# Fitting a minibinder to a cystatin domain

A protein surface that mixes hydrocarbon with charged groups poses a chemical problem. A binder can gain by shielding the nonpolar atoms from water, but it must compensate for any polar groups it buries along with them. Here the surface belongs to a cystatin domain-containing protein from Cyprinoidei, and the binder has 65 residues.

Target sequence: MRGSLLLLSALLLLESTDGNGYDQLSQHDTDIIDKAIKAANEGHGKTKHLDFDSILTVNYDKRMFNVLLKPTTCDRTEPFVHRKECKIQNKAKPQVSCVDCRGEMTCFLLREQEKIKQTVHKCLHLRSHIAGDGTGITLAK

Starting binder: SLIDKFKSMSDDDKEFLFYIAKNSYSKKGAIDYFRPFVSDDDDDDDIDDDEVLELYEYIIKLLKQ

This is the structural model for those sequences.
Amino acid sequence: MRGSLLLLSALLLLESTDGNGYDQLSQHDTDIIDKAIKAANEGHGKTKHLDFDSILTVNYDKRMFNVLLKPTTCDRTEPFVHRKECKIQNKAKPQVSCVDCRGEMTCFLLREQEKIKQTVHKCLHLRSHIAGDGTGITLAK
Amino acid sequence: SLIDKFKSMSDDDKEFLFYIAKNSYSKKGAIDYFRPFVSDDDDDDDIDDDEVLELYEYIIKLLKQ
């Protein structure tokens, strides 16, 4: 009985925050994600509210965050904030990537892959063959 | 195959996919990013999650070499 209670508690912890993991994030990370939600809905929103799907990459040393957002079941309405009740459809494709580079948030449609790549490279000071004026070492961290 | 498509990409695009795979916060995020990166605009819906996972695992294998 006592051993079963510990297992039940561990199972409940694994299930209790299951959505997109937003509730499990630090306040610092959620502050950045909230900025991304606002920027994405303002710049790239259509009929459906865009909300947090996942964190793609993070570089804490360079203060760069790249997060992915998807359309939800909710209509797009102000205020553009995280809405737990607005479900991300599991089969929906991510629509927007938002890159926060040292406080400057820029969002792109995922089809704008070259813009995303160049923004990440600039933030991380990596060389880019396409830009021609890269300053960094290829694949350097 | 998606692996064949990856092999035919420019070196710059390959390097970026290596970067994403190596530095991804989660496997889910990397897979979600890879799908639109490797598909044409009209065919995003035709790519199965298992195909994208196979590409991700191939890239991870290369990074371990």
């Amino acid at each position: 009985m006592r051993g079963s209670l510990l297992l039940l508690s561990a199972l409940l912890l694994l299930e209790s925050t299951d959505g997109n993991g937003y509730d499990q994030l630090s306040q610092h990370d959620t502050d950045i994600i909230d900025k991304a939600i606002k920027a994405a809905n303002e710049g790239h929103g259509k009929t459906k509210h865009l909300d947090f799907d996942s964190i793609l990459t993070v570089n804490y040393d360079k203060r760069m965050f790249n997060v992915l957002l998807k359309p939800t079941t909710c209509d797009r309405t102000e205020p553009f904030v995280h809405r737990k009740e607005c479900k991300i459809q599991n089969k929906a494709k991510p629509q927007v990537s938002c890159v926060d580079c040292r406080g400057e948030m820029t969002c792109f449609l995922l089809r704008e892959q070259e813009k995303i790549k160049q923004t990440v490279h600039k933030c991380l000071h990596l060389r880019s063959h396409i830009a021609g004026d890269g300053t960094g070492i290829t694949l350097a961290k | 195959s998606l692996i064949d498509k990856f092999k035919s990409m420019s070196d710059d695009d390959k390097e970026f996919l290596f970067y994403i795979a190596k530095n991804s916060y989660s496997k889910k995020g990397a897979i979600d990013y890879f799908r639109p990166f490797v598909s044409d605009d009209d065919d995003d819906d035709d790519i199965d999650d298992d195909e994208v996972l196979e590409l991700y695992e191939y890239i991870i294998k290369l990074l371990k070499q």

All structures and binding outcomes here are computed predictions, with no measurements behind them. Each trial modifies the template, meaning the best design so far. Target residues are always labelled as such, and all others belong to the binder.

## Helices 2 and 3

Trial 1 makes the substitution P36R. Once this variant is adopted, the binder is predicted to hold the target more tightly. In helix 3, P36 rests against target L110, and arginine keeps that contact while also reaching target R111. The longer side chain may explain the gain, although removing a proline could also suit the helix. P36R enters the template.

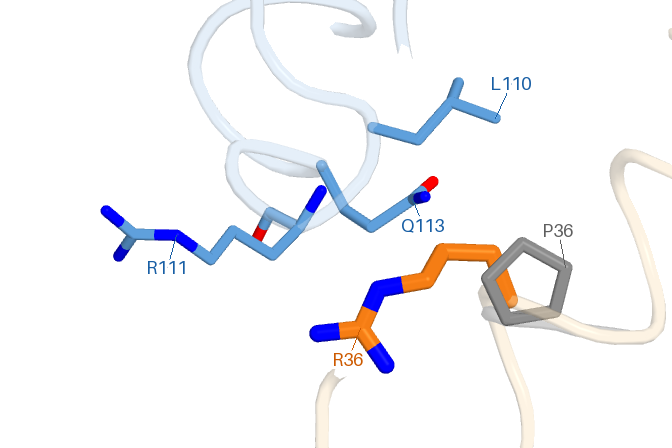
P36R beside target L110, R111 and Q113, with the old side chain in gray, the new one in orange and target residues in blue. Throughout, dashed lines are the polar contacts of just the one model drawn; the discussion ignores those that don't recur across predictions.

Trial 2 combines D13Y, Y19S and K28H. The predicted binding outlook is strongly negative. In helix 2, D13 trades its salt bridge to target K117 for tyrosine packing against target Q113 and K117. Y19 covers target T57, V120 and L124, whereas serine only grazes the threonine. In helix 3, histidine reduces the K28 salt bridge with target D53 to a hydrogen bond. Lost packing and lost charge pairs are both plausible causes, but no single substitution can be blamed. The template stands.

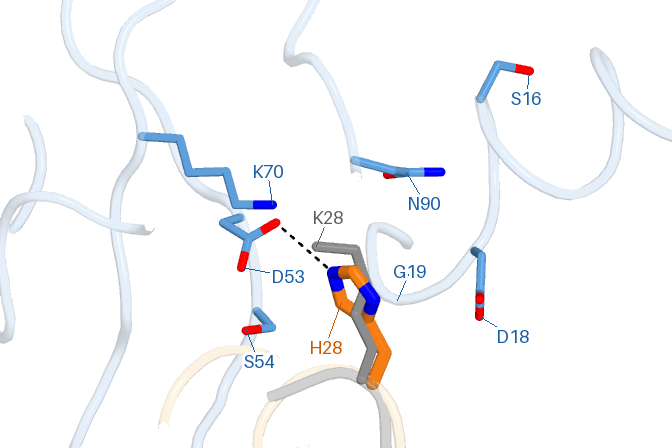
K28H with nearby target residues, including D53, K70 and N90.

Trial 3 tests F16A. The model suggests that it leaves affinity lower than before. The F16 ring projects from helix 2 onto target K117 and V120, while alanine makes no lasting contact. The salt bridges from D12 and D13 to target K117 also disappear, so the ring may steady this whole stretch of helix. F16 stays.

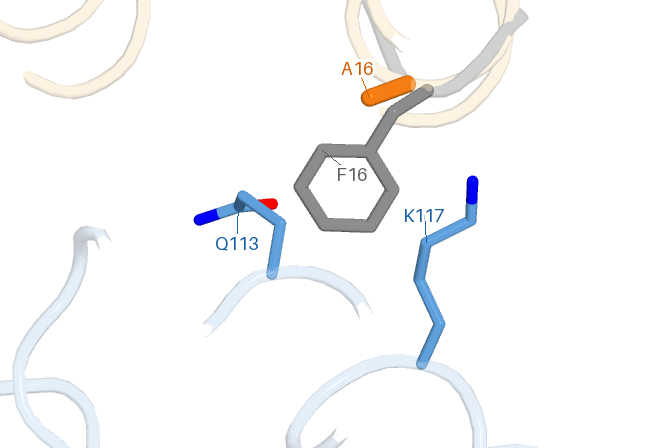
F16A near target Q113 and K117, with the old binder laid onto the new pose.

In trial 4, if we introduce F16V, we can expect much looser binding. The variant cannot be placed reliably on the target, so its contacts are unknown. Valine lacks the ring's reach, and its branching near the backbone suits helices poorly, which might explain why it fares worse than the smaller alanine. The template keeps F16.

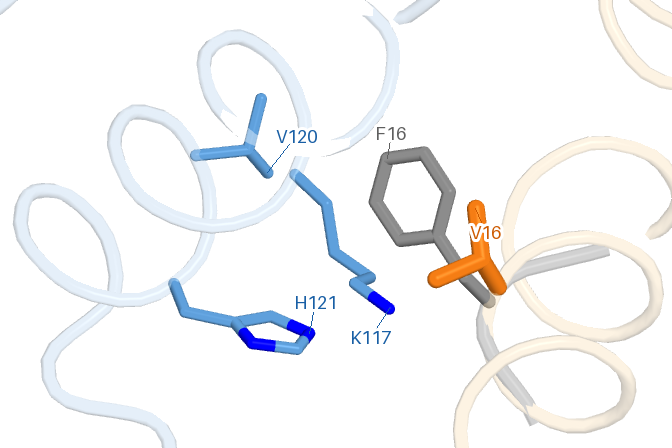
F16V laid onto the earlier design's pose, near target K117, V120 and H121.

Trial 5 turns to R35E in helix 3. Should the binder carry it, predicted affinity will hold roughly steady. R35 lies against target K93, and glutamate preserves that packing while adding a salt bridge. The new attraction may be offset by the cost of drawing both charges partly out of water. R35 is retained.

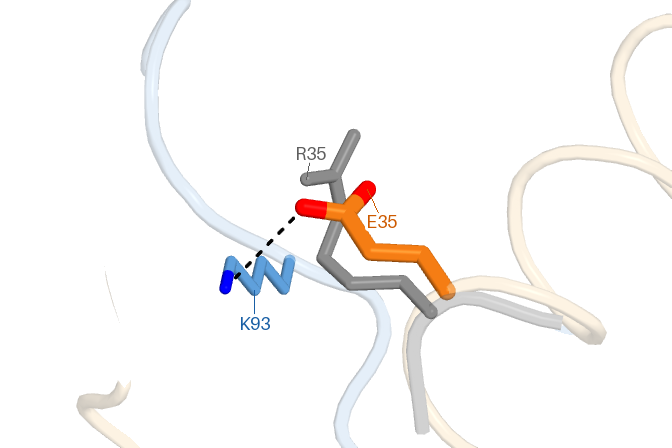
R35E beside target K93.

## The loop between helices 2 and 3

Trial 6 introduces Y25R. With this variant in place, the modelled binder holds the target more tightly. Both residues pack against target I55 and V58 and share a backbone hydrogen bond with target L56, in a strand. Arginine adds a salt bridge to target D29 and a hydrogen bond to target Y60, so its stem appears to replace the ring while its tip finds polar partners.

The binder also shifts: S24 gains a hydrogen bond to the backbone of target L56, and K28 loses its bridge to target D53, among other changes. The benefit may therefore extend beyond one side chain. Y25R joins the template.

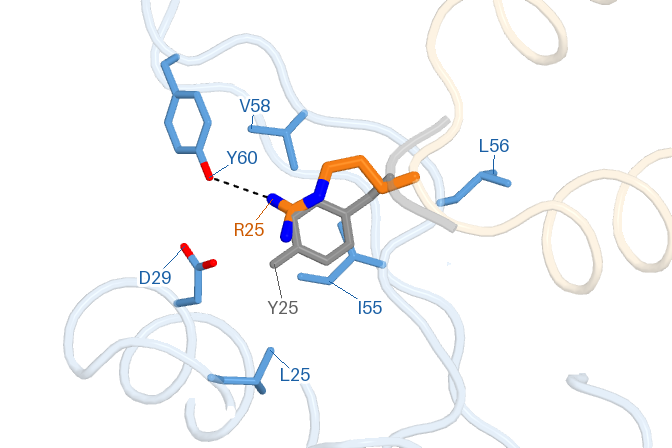
Y25R among target D29, I55, L56, V58 and Y60.

## The helical face and the scaffold behind it

Trial 7 tests D12N, and its predicted binding outlook is neutral. D12, in helix 2, now only brushes target K117 and H121. Asparagine packs against that lysine and hydrogen bonds to it, perhaps making up for the negative charge removed. The substitution is not carried forward.

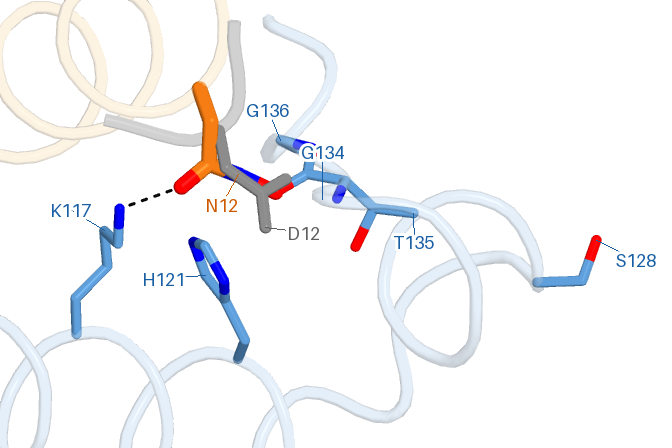
D12N with nearby target residues, including K117 and H121.

Trial 8 combines K14Q, Y33F and F37A. The model suggests that together they raise affinity. Position 14 in helix 2 has no steady target contact before or after. In helix 3, F33 keeps the tyrosine's packing against target L56, L110 and I116 and adds target Q113, while A37 still touches target Q113 despite losing its ring. Removing a hydroxyl plausibly suits the hydrocarbon around position 33, but the credit belongs to the group. All three enter the template.

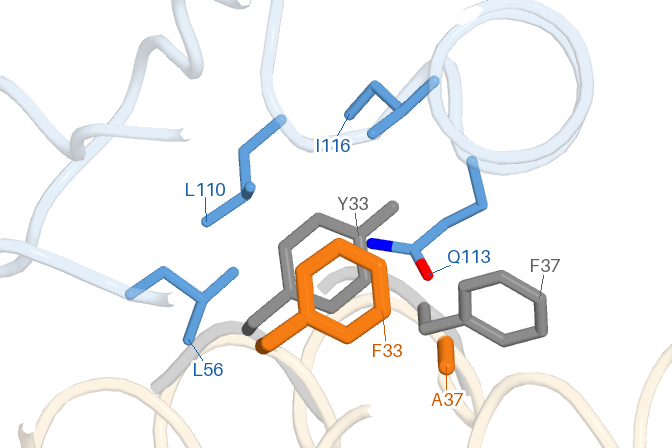
Y33F and F37A with target L56, L110, Q113 and I116.

In trial 9, if we introduce I60L, we can expect steady binding. Neither residue at this helix 4 position engages the target, and their similar size and hydrophobicity probably leave the scaffold undisturbed. I60 remains.

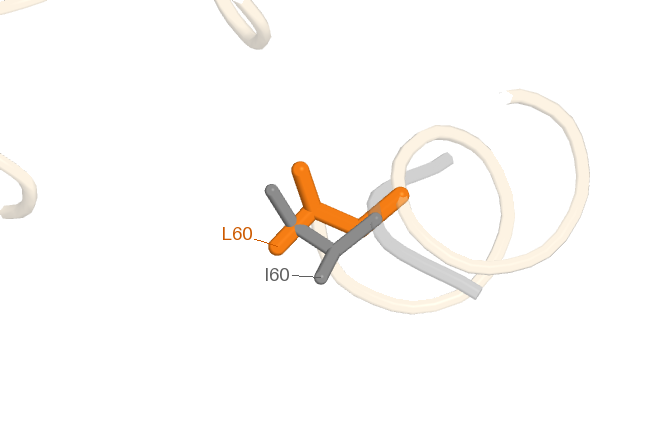
I60L, with no target residue close enough to be drawn.

## The charged side of helix 3

Trial 10 examines D32F. Should the binder carry it, predicted affinity will fall. D32 touches target P94 and sits near the like charge of target D53. Phenylalanine removes that apparent repulsion and packs against target K93 and P94, so the immediate contacts do not explain the loss. An acid may simply suit the surrounding target lysines better. The template keeps D32.

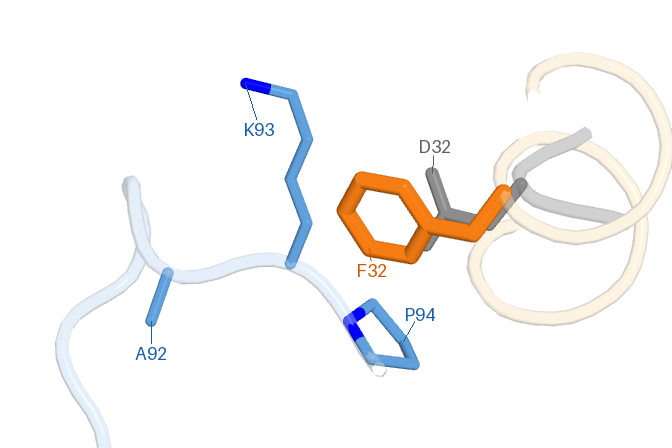
D32F beside target A92, K93 and P94.

Trial 11 reverses a charge with R36E. Once this variant is adopted, the binder is predicted to bind more tightly. In the current template, R36 touches only target L110. Glutamate packs against target L110 and R111 and forms a salt bridge with target K93. Elsewhere, D32 pairs with target K70, D49 pairs with target K91, and R35 no longer crowds the like charge of target K93.

Since arginine improves on proline and glutamate improves on arginine, a reasonable inference is that a long, helix-compatible side chain helps here and that negative charge helps further. E36 enters the template.

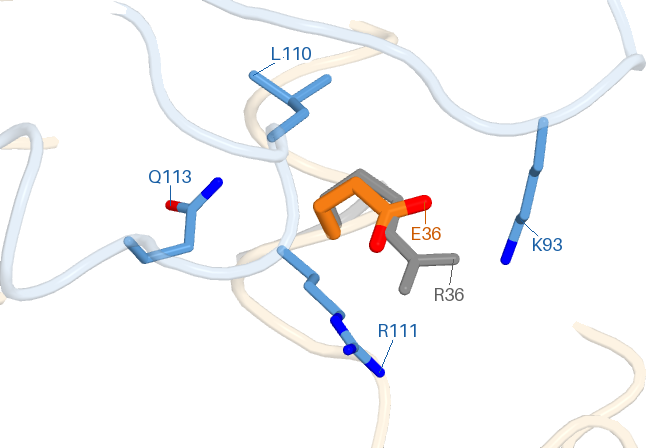
R36E with target K93, L110, R111 and Q113.

Trial 12 makes K28S, for which the computed binding outlook is neutral. K28 forms a salt bridge with target D53 and a hydrogen bond with target N90, and serine keeps neither. However, the lysine also lies near target K70, so relief from repulsion may balance the lost attractions. K28 stays.

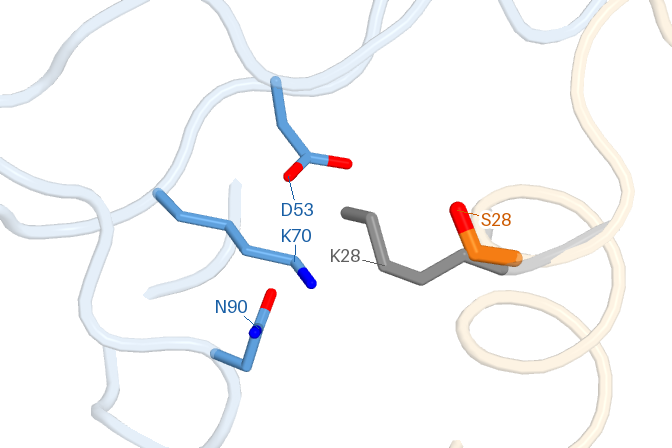
K28S near target D53, K70 and N90.

## The outer positions and the central face

Trial 13 tests S8K. The model suggests that it leaves affinity about where it was. Neither serine nor lysine makes a lasting target contact from this position in helix 1, so the added charge apparently finds no partner. The template is unchanged.

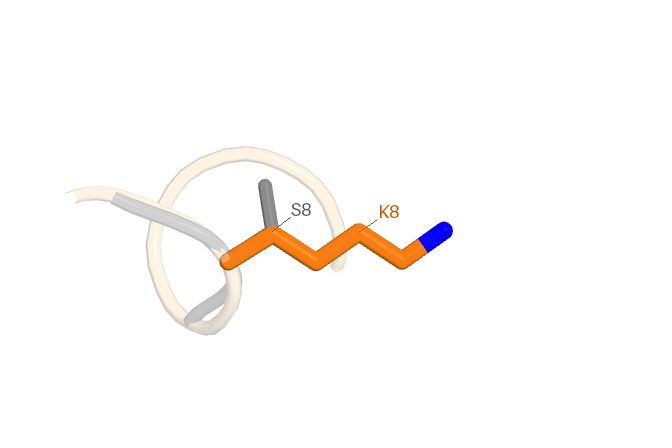
S8K, with the old binder laid onto the new pose and no target residue close enough to be drawn.

In trial 14, if we introduce D40V, we can expect much the same binding. D40 lies in the acidic loop after helix 3 and has no steady hold on the target. Valine has none either, which probably explains why so different a side chain is tolerated. D40 is kept.

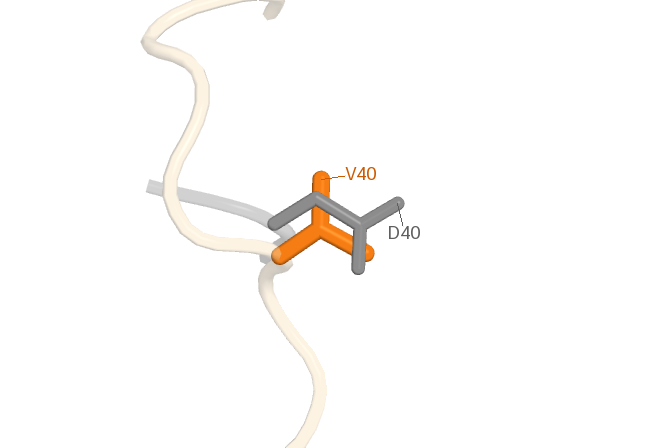
D40V, with no target residue near enough to show.

Trial 15 combines F16L, S26D and F33G. Should the binder carry all three, predicted affinity will fall sharply. In the template, F16 covers target I116, K117 and V120, while F33 lies against target L56, L110, Q113 and I116. The loop residue S26 only skims target S54, I55 and L56. No dependable bound arrangement emerges for the variant. Losing both rings probably strips away central packing, and glycine may loosen helix 3, but these effects cannot be separated from that of the new aspartate. None is carried forward.

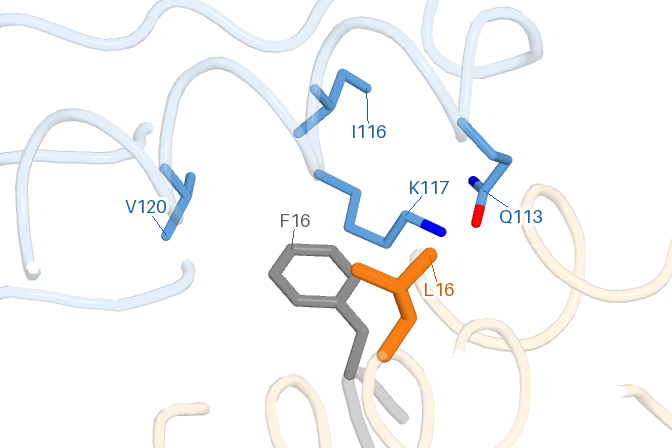
F16L laid onto the earlier design's pose, near target Q113, I116, K117 and V120.

Trial 16 introduces D41A. With this variant in place, the binder is predicted to bind about as before. Neither aspartate nor alanine at this loop position keeps in contact with the target, suggesting that the charge contributes little to recognition. D41 remains.

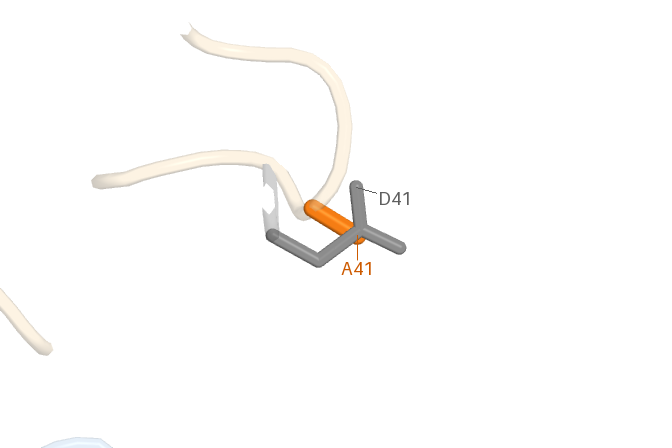
D41A, with no target residue near enough to show.

## The interface as a whole

The best design is the template established in trial 11. It differs from the start by K14Q, Y25R, Y33F, P36E and F37A, and its predicted binding is far better, with a confidently modelled interface.

Final binder: SLIDKFKSMSDDDQEFLFYIAKNSRSKKGAIDFFREAVSDDDDDDDIDDDEVLELYEYIIKLLKQ

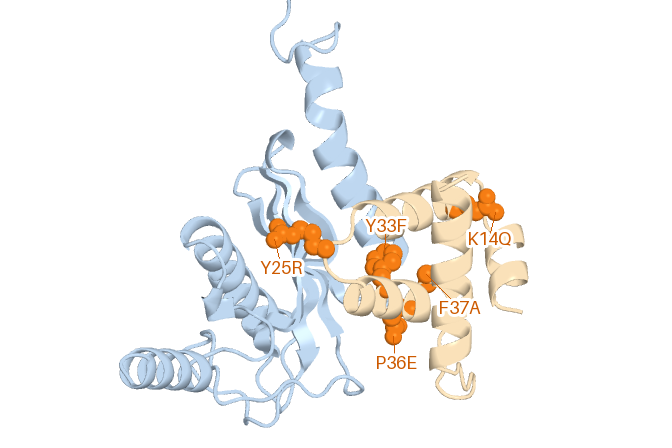
The final complex, with the target in pale blue, the binder in pale orange and side chains that differ from the start as orange spheres.

The predictions favor an aromatic center, with F16, Y19 and F33 covering target L56, L110, I116, V120 and L124. The evidence is clearest for F16, because the other two change only in combinations. Around this center, they favor arginine at position 25, lying along the target strand and reaching target Y60, and acids at positions 32 and 36, facing target K70 and K93. D12 and D13 pair with target K117, although position 12 tolerates asparagine in an earlier template.

The changes to avoid, by these predictions, are shrinking F16, removing several central contacts at once and replacing D32 with a bulky nonpolar ring. A salt bridge gained at position 35 or lost at position 28 makes little predicted difference, as do the substitutions tried away from the interface at positions 8, 40, 41 and 60.